# A nanobody interface with a Micrococcaceae nucleotidyltransferase domain

The starting design was a nanobody (VHH) whose three CDR loops lay across helices and strands of a nucleotidyltransferase domain-containing protein from Micrococcaceae. All structures and effects on binding were predicted by a model, so they are plausible estimates and not measurements.

Target sequence: MIQAAKGTDLFIEFLSQRIGLWPLSPLQVTLFGSAARGDMGNRSDIDLLFIIPDGASDDLYERIADLAVEAYGLTGNDVRPMTYEAAEVHVAPIFDSITSEGIHVYGDEGWLRRRLAGKTAA

Starting binder sequence: QVQLQESGGGLVQAGGSLRLSCAASGRTSRIYAMAWFRQTPGKEREFVAAIKLFTLRTLYADSVKGRLTISRGNAKNTVSLQMNVLKPDDTAVYYCAAEIQKPFNEFDYWGQGTQVTVSS

Numbering is sequential along each chain and follows no antibody scheme. CDR1 lay against target Asp58, Tyr61, Arg80 and Pro81. CDR2 covered the target helix bearing Ala65 and Tyr72, while binder Lys52 formed salt bridges with target Asp45 and Asp78. CDR3 followed the target strand from Arg80 to Tyr84, with binder Glu99 paired to target Arg80.

## Salt bridges and the target strand

Round 1 put glutamate in place of binder Arg27 and glycine in place of Arg57. Arg27 had paired with target Glu85, while Arg57 had paired with target Asp78 and rested on Tyr72. Predicted affinity fell, and no reliable binding pose emerged. Losing either salt bridge may have been responsible.

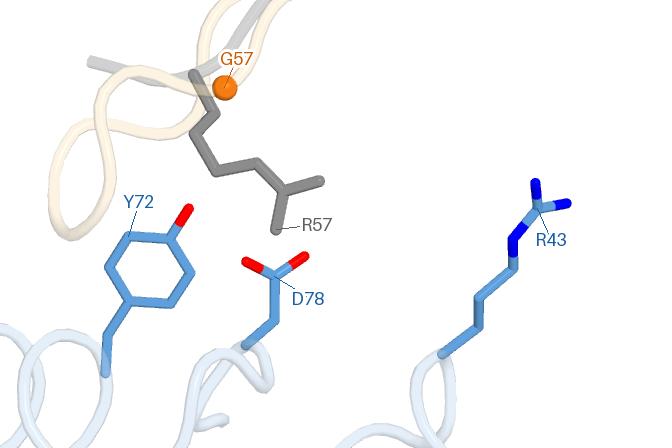
Glycine (orange) in place of binder Arg57 (gray), with target Arg43, Tyr72 and Asp78 (blue). Here and below, any dashes link polar atoms that lie close in one sampled model; some don't hold up in repeat predictions, and the text doesn't count them.

Round 2, also built on the starting design, put aspartate in place of Ser29 and tyrosine in place of Pro103. The serine had hydrogen-bonded to target Asp58, and the proline had lain against target Met82, Tyr84 and Ile94. The pair was computed to be unfavorable and left the pose uncertain. Repulsion between aspartates or the tyrosine's bulk could explain this.

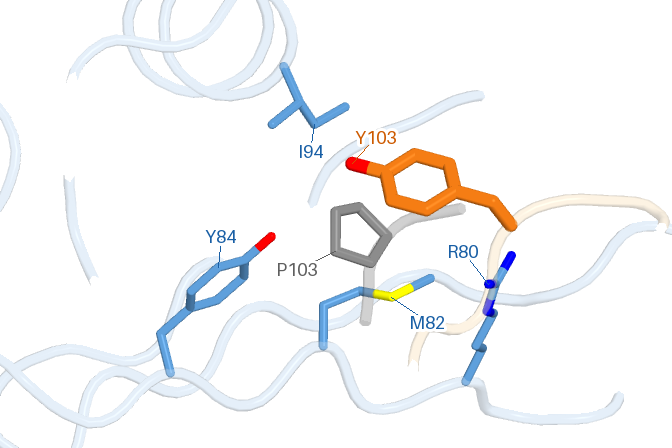
Tyrosine in place of binder Pro103, overlaid on the earlier pose, with target Met82, Tyr84 and Ile94.

Round 3 put methionine in place of Gln101, which had touched target Pro81 and hydrogen-bonded to Thr83, and glycine in place of Glu106, which had no stable contact. Predicted affinity rose, and this variant became the current lead. Met101 kept the backbone pairing with target Thr83 and reached Ala65, although binder Arg30 lost its hydrogen bond to Thr83. A flexible nonpolar side chain probably suited this surface, but the glycine may also have contributed.

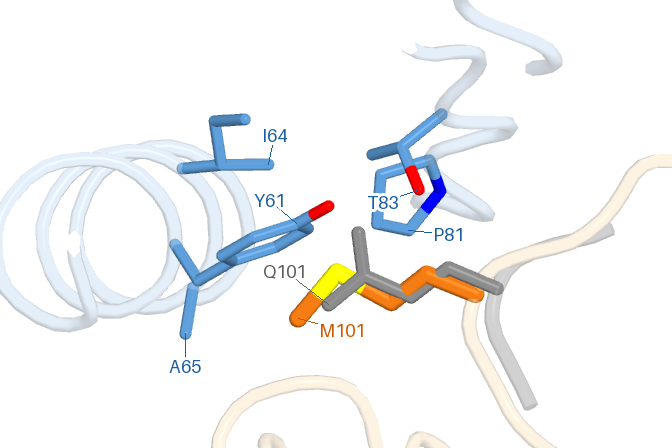
Methionine in place of binder Gln101, with target Ala65, Pro81 and Thr83.

## The CDR1 and CDR2 contacts

Round 4 put tyrosine in place of Arg30, which had leaned on target Tyr61, and aspartate in place of Tyr32, which had covered target Arg80 and Pro81. The variant scored far below the current lead and could not be placed reliably. Either edit may have removed important packing.

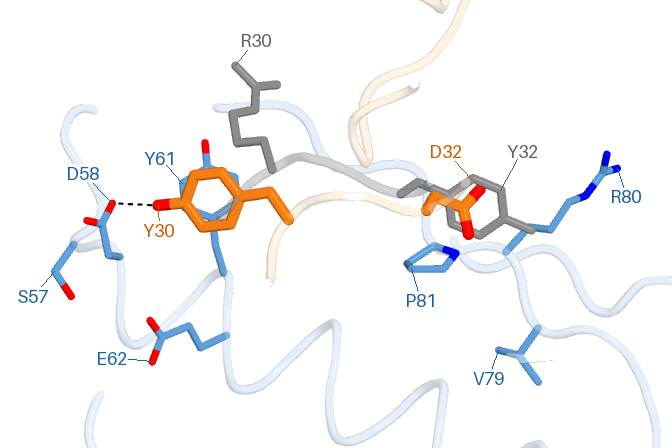
Tyrosine in place of binder Arg30 and aspartate in place of Tyr32, with target Tyr61, Arg80 and Pro81.

Round 5 put arginine in place of Tyr32, over target Arg80 and Pro81, and isoleucine in place of Arg57, against target Tyr72 and Asp78. The edits were predicted to impair binding and gave no dependable pose. Arg32 may have repelled target Arg80, and isoleucine offered Asp78 no polar partner.

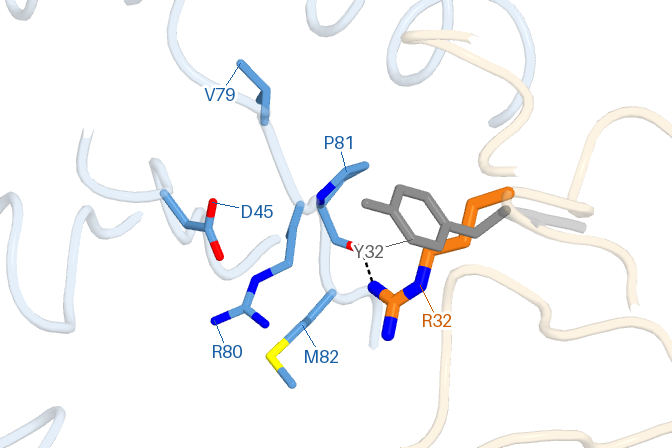
Arginine in place of binder Tyr32, with target Asp45, Arg80 and Pro81.

Round 6 tested leucine in place of Arg27, which by then only grazed target Ala56 and Tyr61. The edit was predicted to be harmless but was not kept. Leucine merely brushed target Asp58, suggesting that the position contributed little in this design.

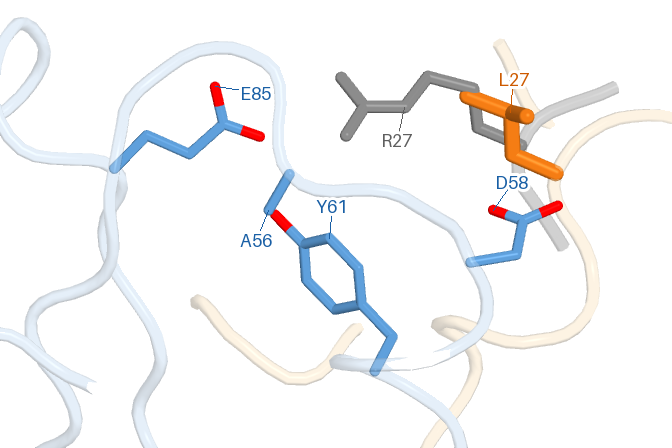
Leucine in place of binder Arg27, with target Ala56, Asp58 and Tyr61.

Round 7 put alanine in place of Phe54 and threonine in place of Arg57. The phenylalanine had contacted target Ala65, Ala68, Val69 and Pro81, and the arginine target Tyr72 and Asp78. The pair was computed to be favorable and was carried forward. Ala54 touched only target Ala65, while Thr57 kept the arginine's packing and exchanged its salt bridge for a hydrogen bond to Asp78. Smaller side chains may have let CDR2 settle more comfortably, though neither edit was tested alone.

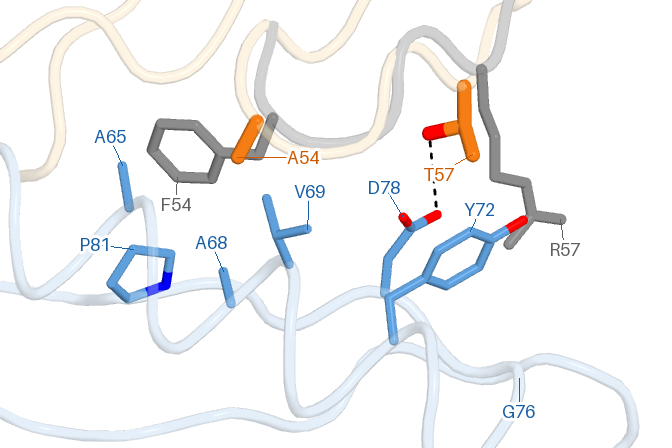
Alanine in place of binder Phe54 and threonine in place of Arg57, with target Ala65, Tyr72 and Asp78.

## Around target Arg80 and Pro81

Round 8 restored glutamine in place of Met101, which had rested on target Pro81 and bonded through its backbone to Thr83. Predicted affinity fell sharply, and the pose became uncertain. This single edit supported a preference for methionine's nonpolar chain, although the starting design had accommodated glutamine.

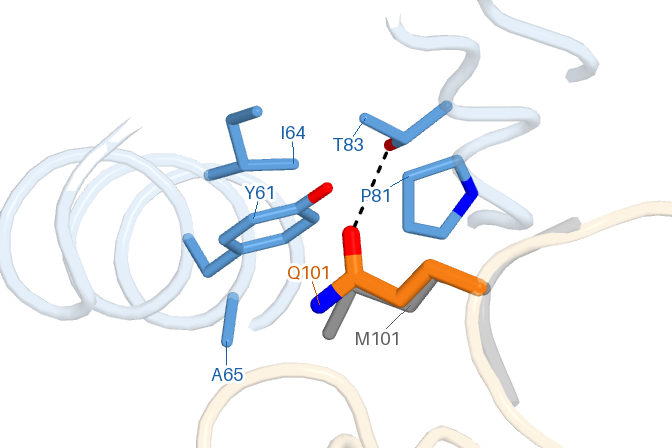
Glutamine in place of binder Met101, with target Ile64, Pro81 and Thr83.

Round 9 tested only aspartate in place of Tyr32, whose ring lay on target Arg80 and Pro81. The edit was predicted to be very harmful, and no convincing pose remained. A charge complementary to Arg80 apparently could not replace the ring's broad packing surface.

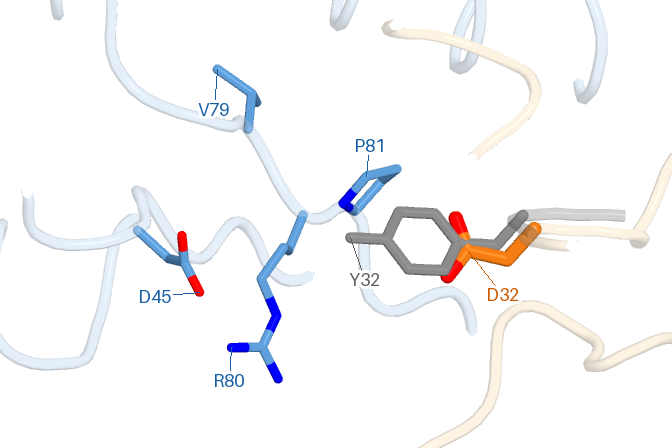
Aspartate in place of binder Tyr32, with target Asp45, Arg80 and Pro81.

Round 10 put leucine in place of Ile100, which had no lasting contact with the target. The edit was predicted to improve binding and joined the current lead. The backbone of Leu100 hydrogen-bonded to target Arg80, perhaps because removing isoleucine's branch near the main chain let the loop adjust.

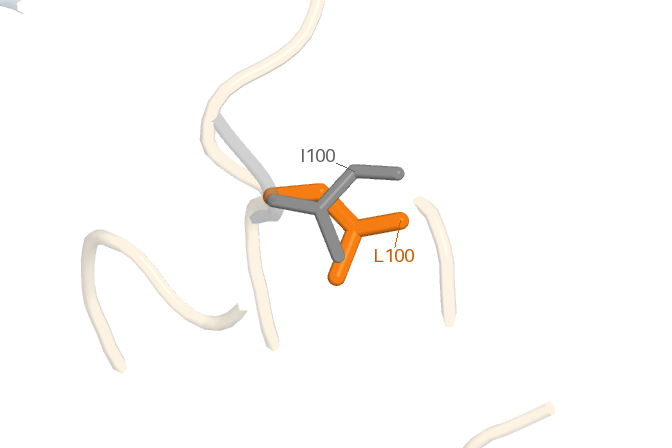
Leucine in place of binder Ile100, with no target residue close enough to draw.

Round 11 put glycine in place of Asn105, which no longer held its initial hydrogen bond to target Arg80. Predicted affinity was essentially unchanged, and the current lead stood. Glycine likewise made no stable contact, consistent with a dispensable side chain.

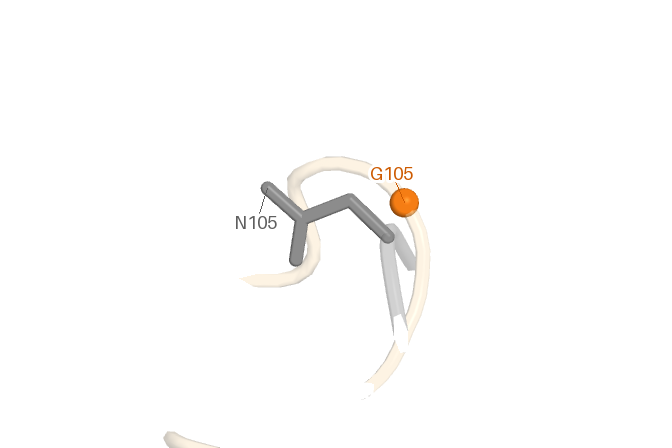
Glycine in place of binder Asn105, with no target residue near enough to show.

Round 12 combined glycine in place of Arg27, now paired with target Asp58, and threonine in place of Met101, which had contacted target Ala65, Pro81 and Thr83. The variant scored far below the current lead and lacked a reliable pose. Threonine was probably too short and polar to reproduce methionine's packing, though the lost salt bridge may also have mattered.

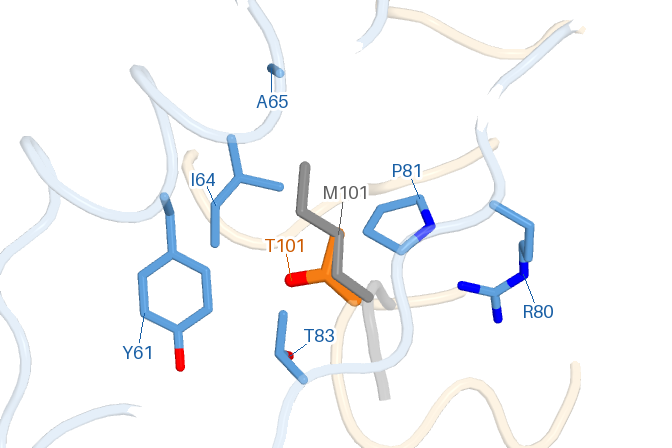
Threonine in place of binder Met101, overlaid on the earlier pose, with target Ala65, Pro81 and Thr83.

Round 13 again put aspartate in place of Tyr32, still against target Arg80 and Pro81, this time with binder Leu100 present. The edit was computed to be strongly unfavorable, and the pose was unresolved. The ring's packing appeared to remain important.

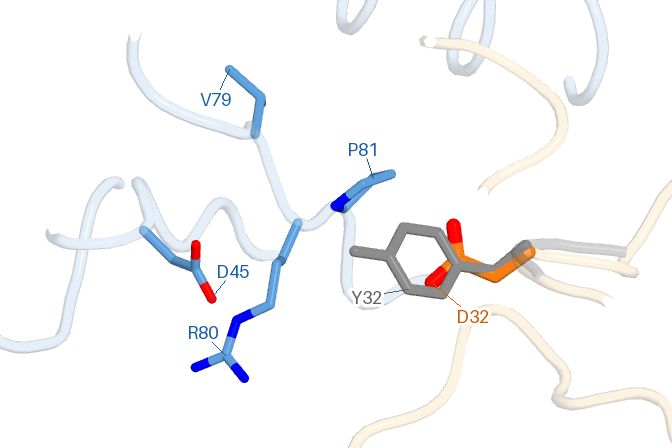
Aspartate in place of binder Tyr32, beside target Val79, Arg80 and Pro81.

## The tips of CDR3 and CDR2

Round 14 put valine in place of Pro103, which had sat against target Tyr84. Predicted affinity fell, so proline stayed. Valine held no steady contact, suggesting that proline's rigid ring shaped the loop to meet the target.

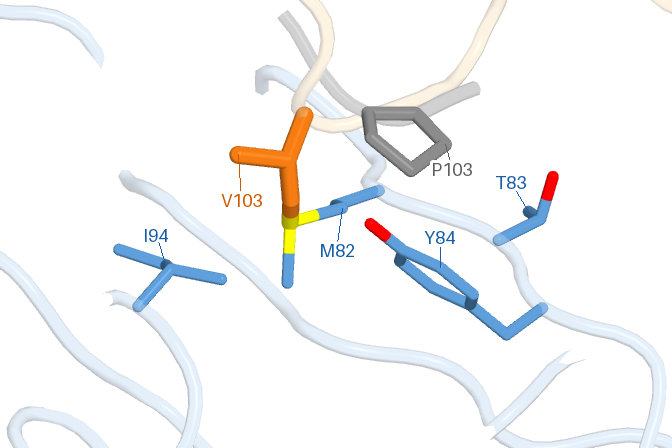
Valine in place of binder Pro103, with target Met82, Tyr84 and Ile94.

Round 15 put asparagine in place of Phe104, which had rested on target Arg80. Predicted affinity rose markedly, and the variant became the current lead. Asn104 made no stable contact, but its neighbors' contacts changed. Binder Met101 gained a backbone hydrogen bond to target Arg80 and traded a hydrogen bond to Thr83 for packing, while binder Lys102 reached target Glu88. Removing the bulky ring may have let CDR3 seat better along the strand.

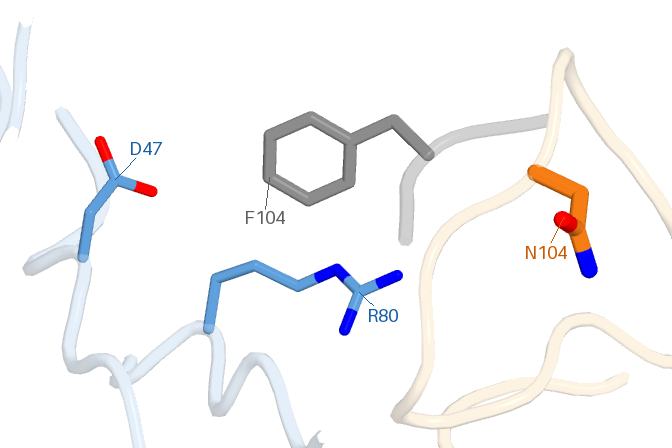
Asparagine in place of binder Phe104, with target Asp47 and Arg80.

Round 16 revisited glycine in place of Asn105, which still had no steady partner. The edit was computed to be neutral and was not retained. Glycine did not engage the target either, which probably explains the indifference.

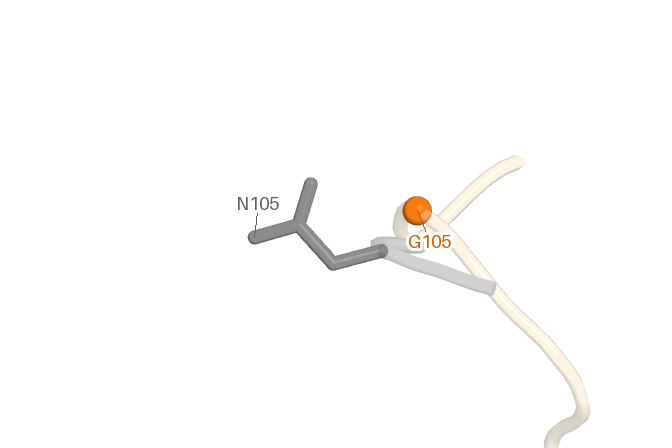
Glycine in place of binder Asn105, with no target residue within drawing range.

Round 17 put glycine in place of Leu56, a CDR2 residue without persistent target contact. The variant scored about level with the current lead, which was kept. Glycine also made no lasting contact, so the position seemed peripheral.

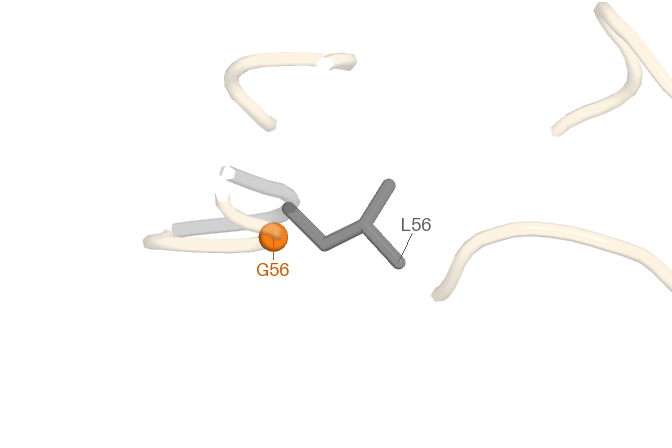
Glycine in place of binder Leu56, with no target residue close enough to show.

## The whole interface

The best design came from round 15 and scored far above the start, with a confidently predicted interface. Its new residues were Ala54, Thr57, Leu100, Met101, Asn104 and Gly106.

Final binder sequence: QVQLQESGGGLVQAGGSLRLSCAASGRTSRIYAMAWFRQTPGKEREFVAAIKLATLTTLYADSVKGRLTISRGNAKNTVSLQMNVLKPDDTAVYYCAAELMKPNNGFDYWGQGTQVTVSS

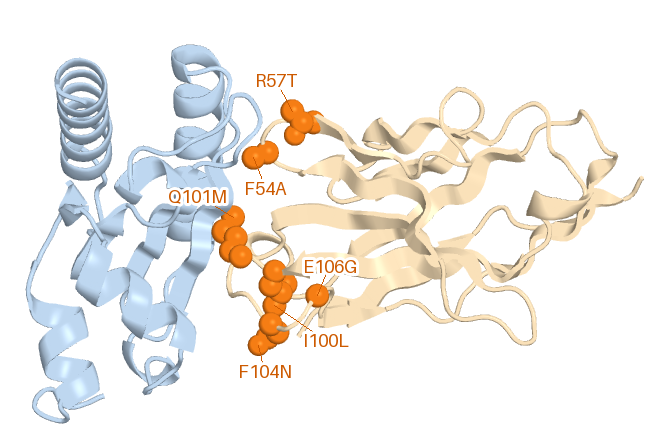
The final complex, with the target pale blue, the binder pale orange and side chains differing from the start as orange spheres.

The predictions favored a CDR3 whose backbone hydrogen-bonded to target Arg80 and Thr83, supported by well-fitted packing. That meant a long nonpolar methionine at binder position 101 against target Ile64 and Pro81, proline at 103 against target Met82 and Tyr84, and, from CDR1, tyrosine at 32 over target Arg80 and Pro81. Leucine at 100 and asparagine at 104 appeared to help through loop shape.

In CDR2, the predictions favored a small residue at 54 together with threonine at 57, which hydrogen-bonded to target Asp78. The salt bridges of binder Lys52 and Glu99 were present at both start and finish but were never tested. The clearest edits to avoid were aspartate at 32, glutamine at 101 and valine at 103, whereas single edits at 27, 56 and 105 made little predicted difference.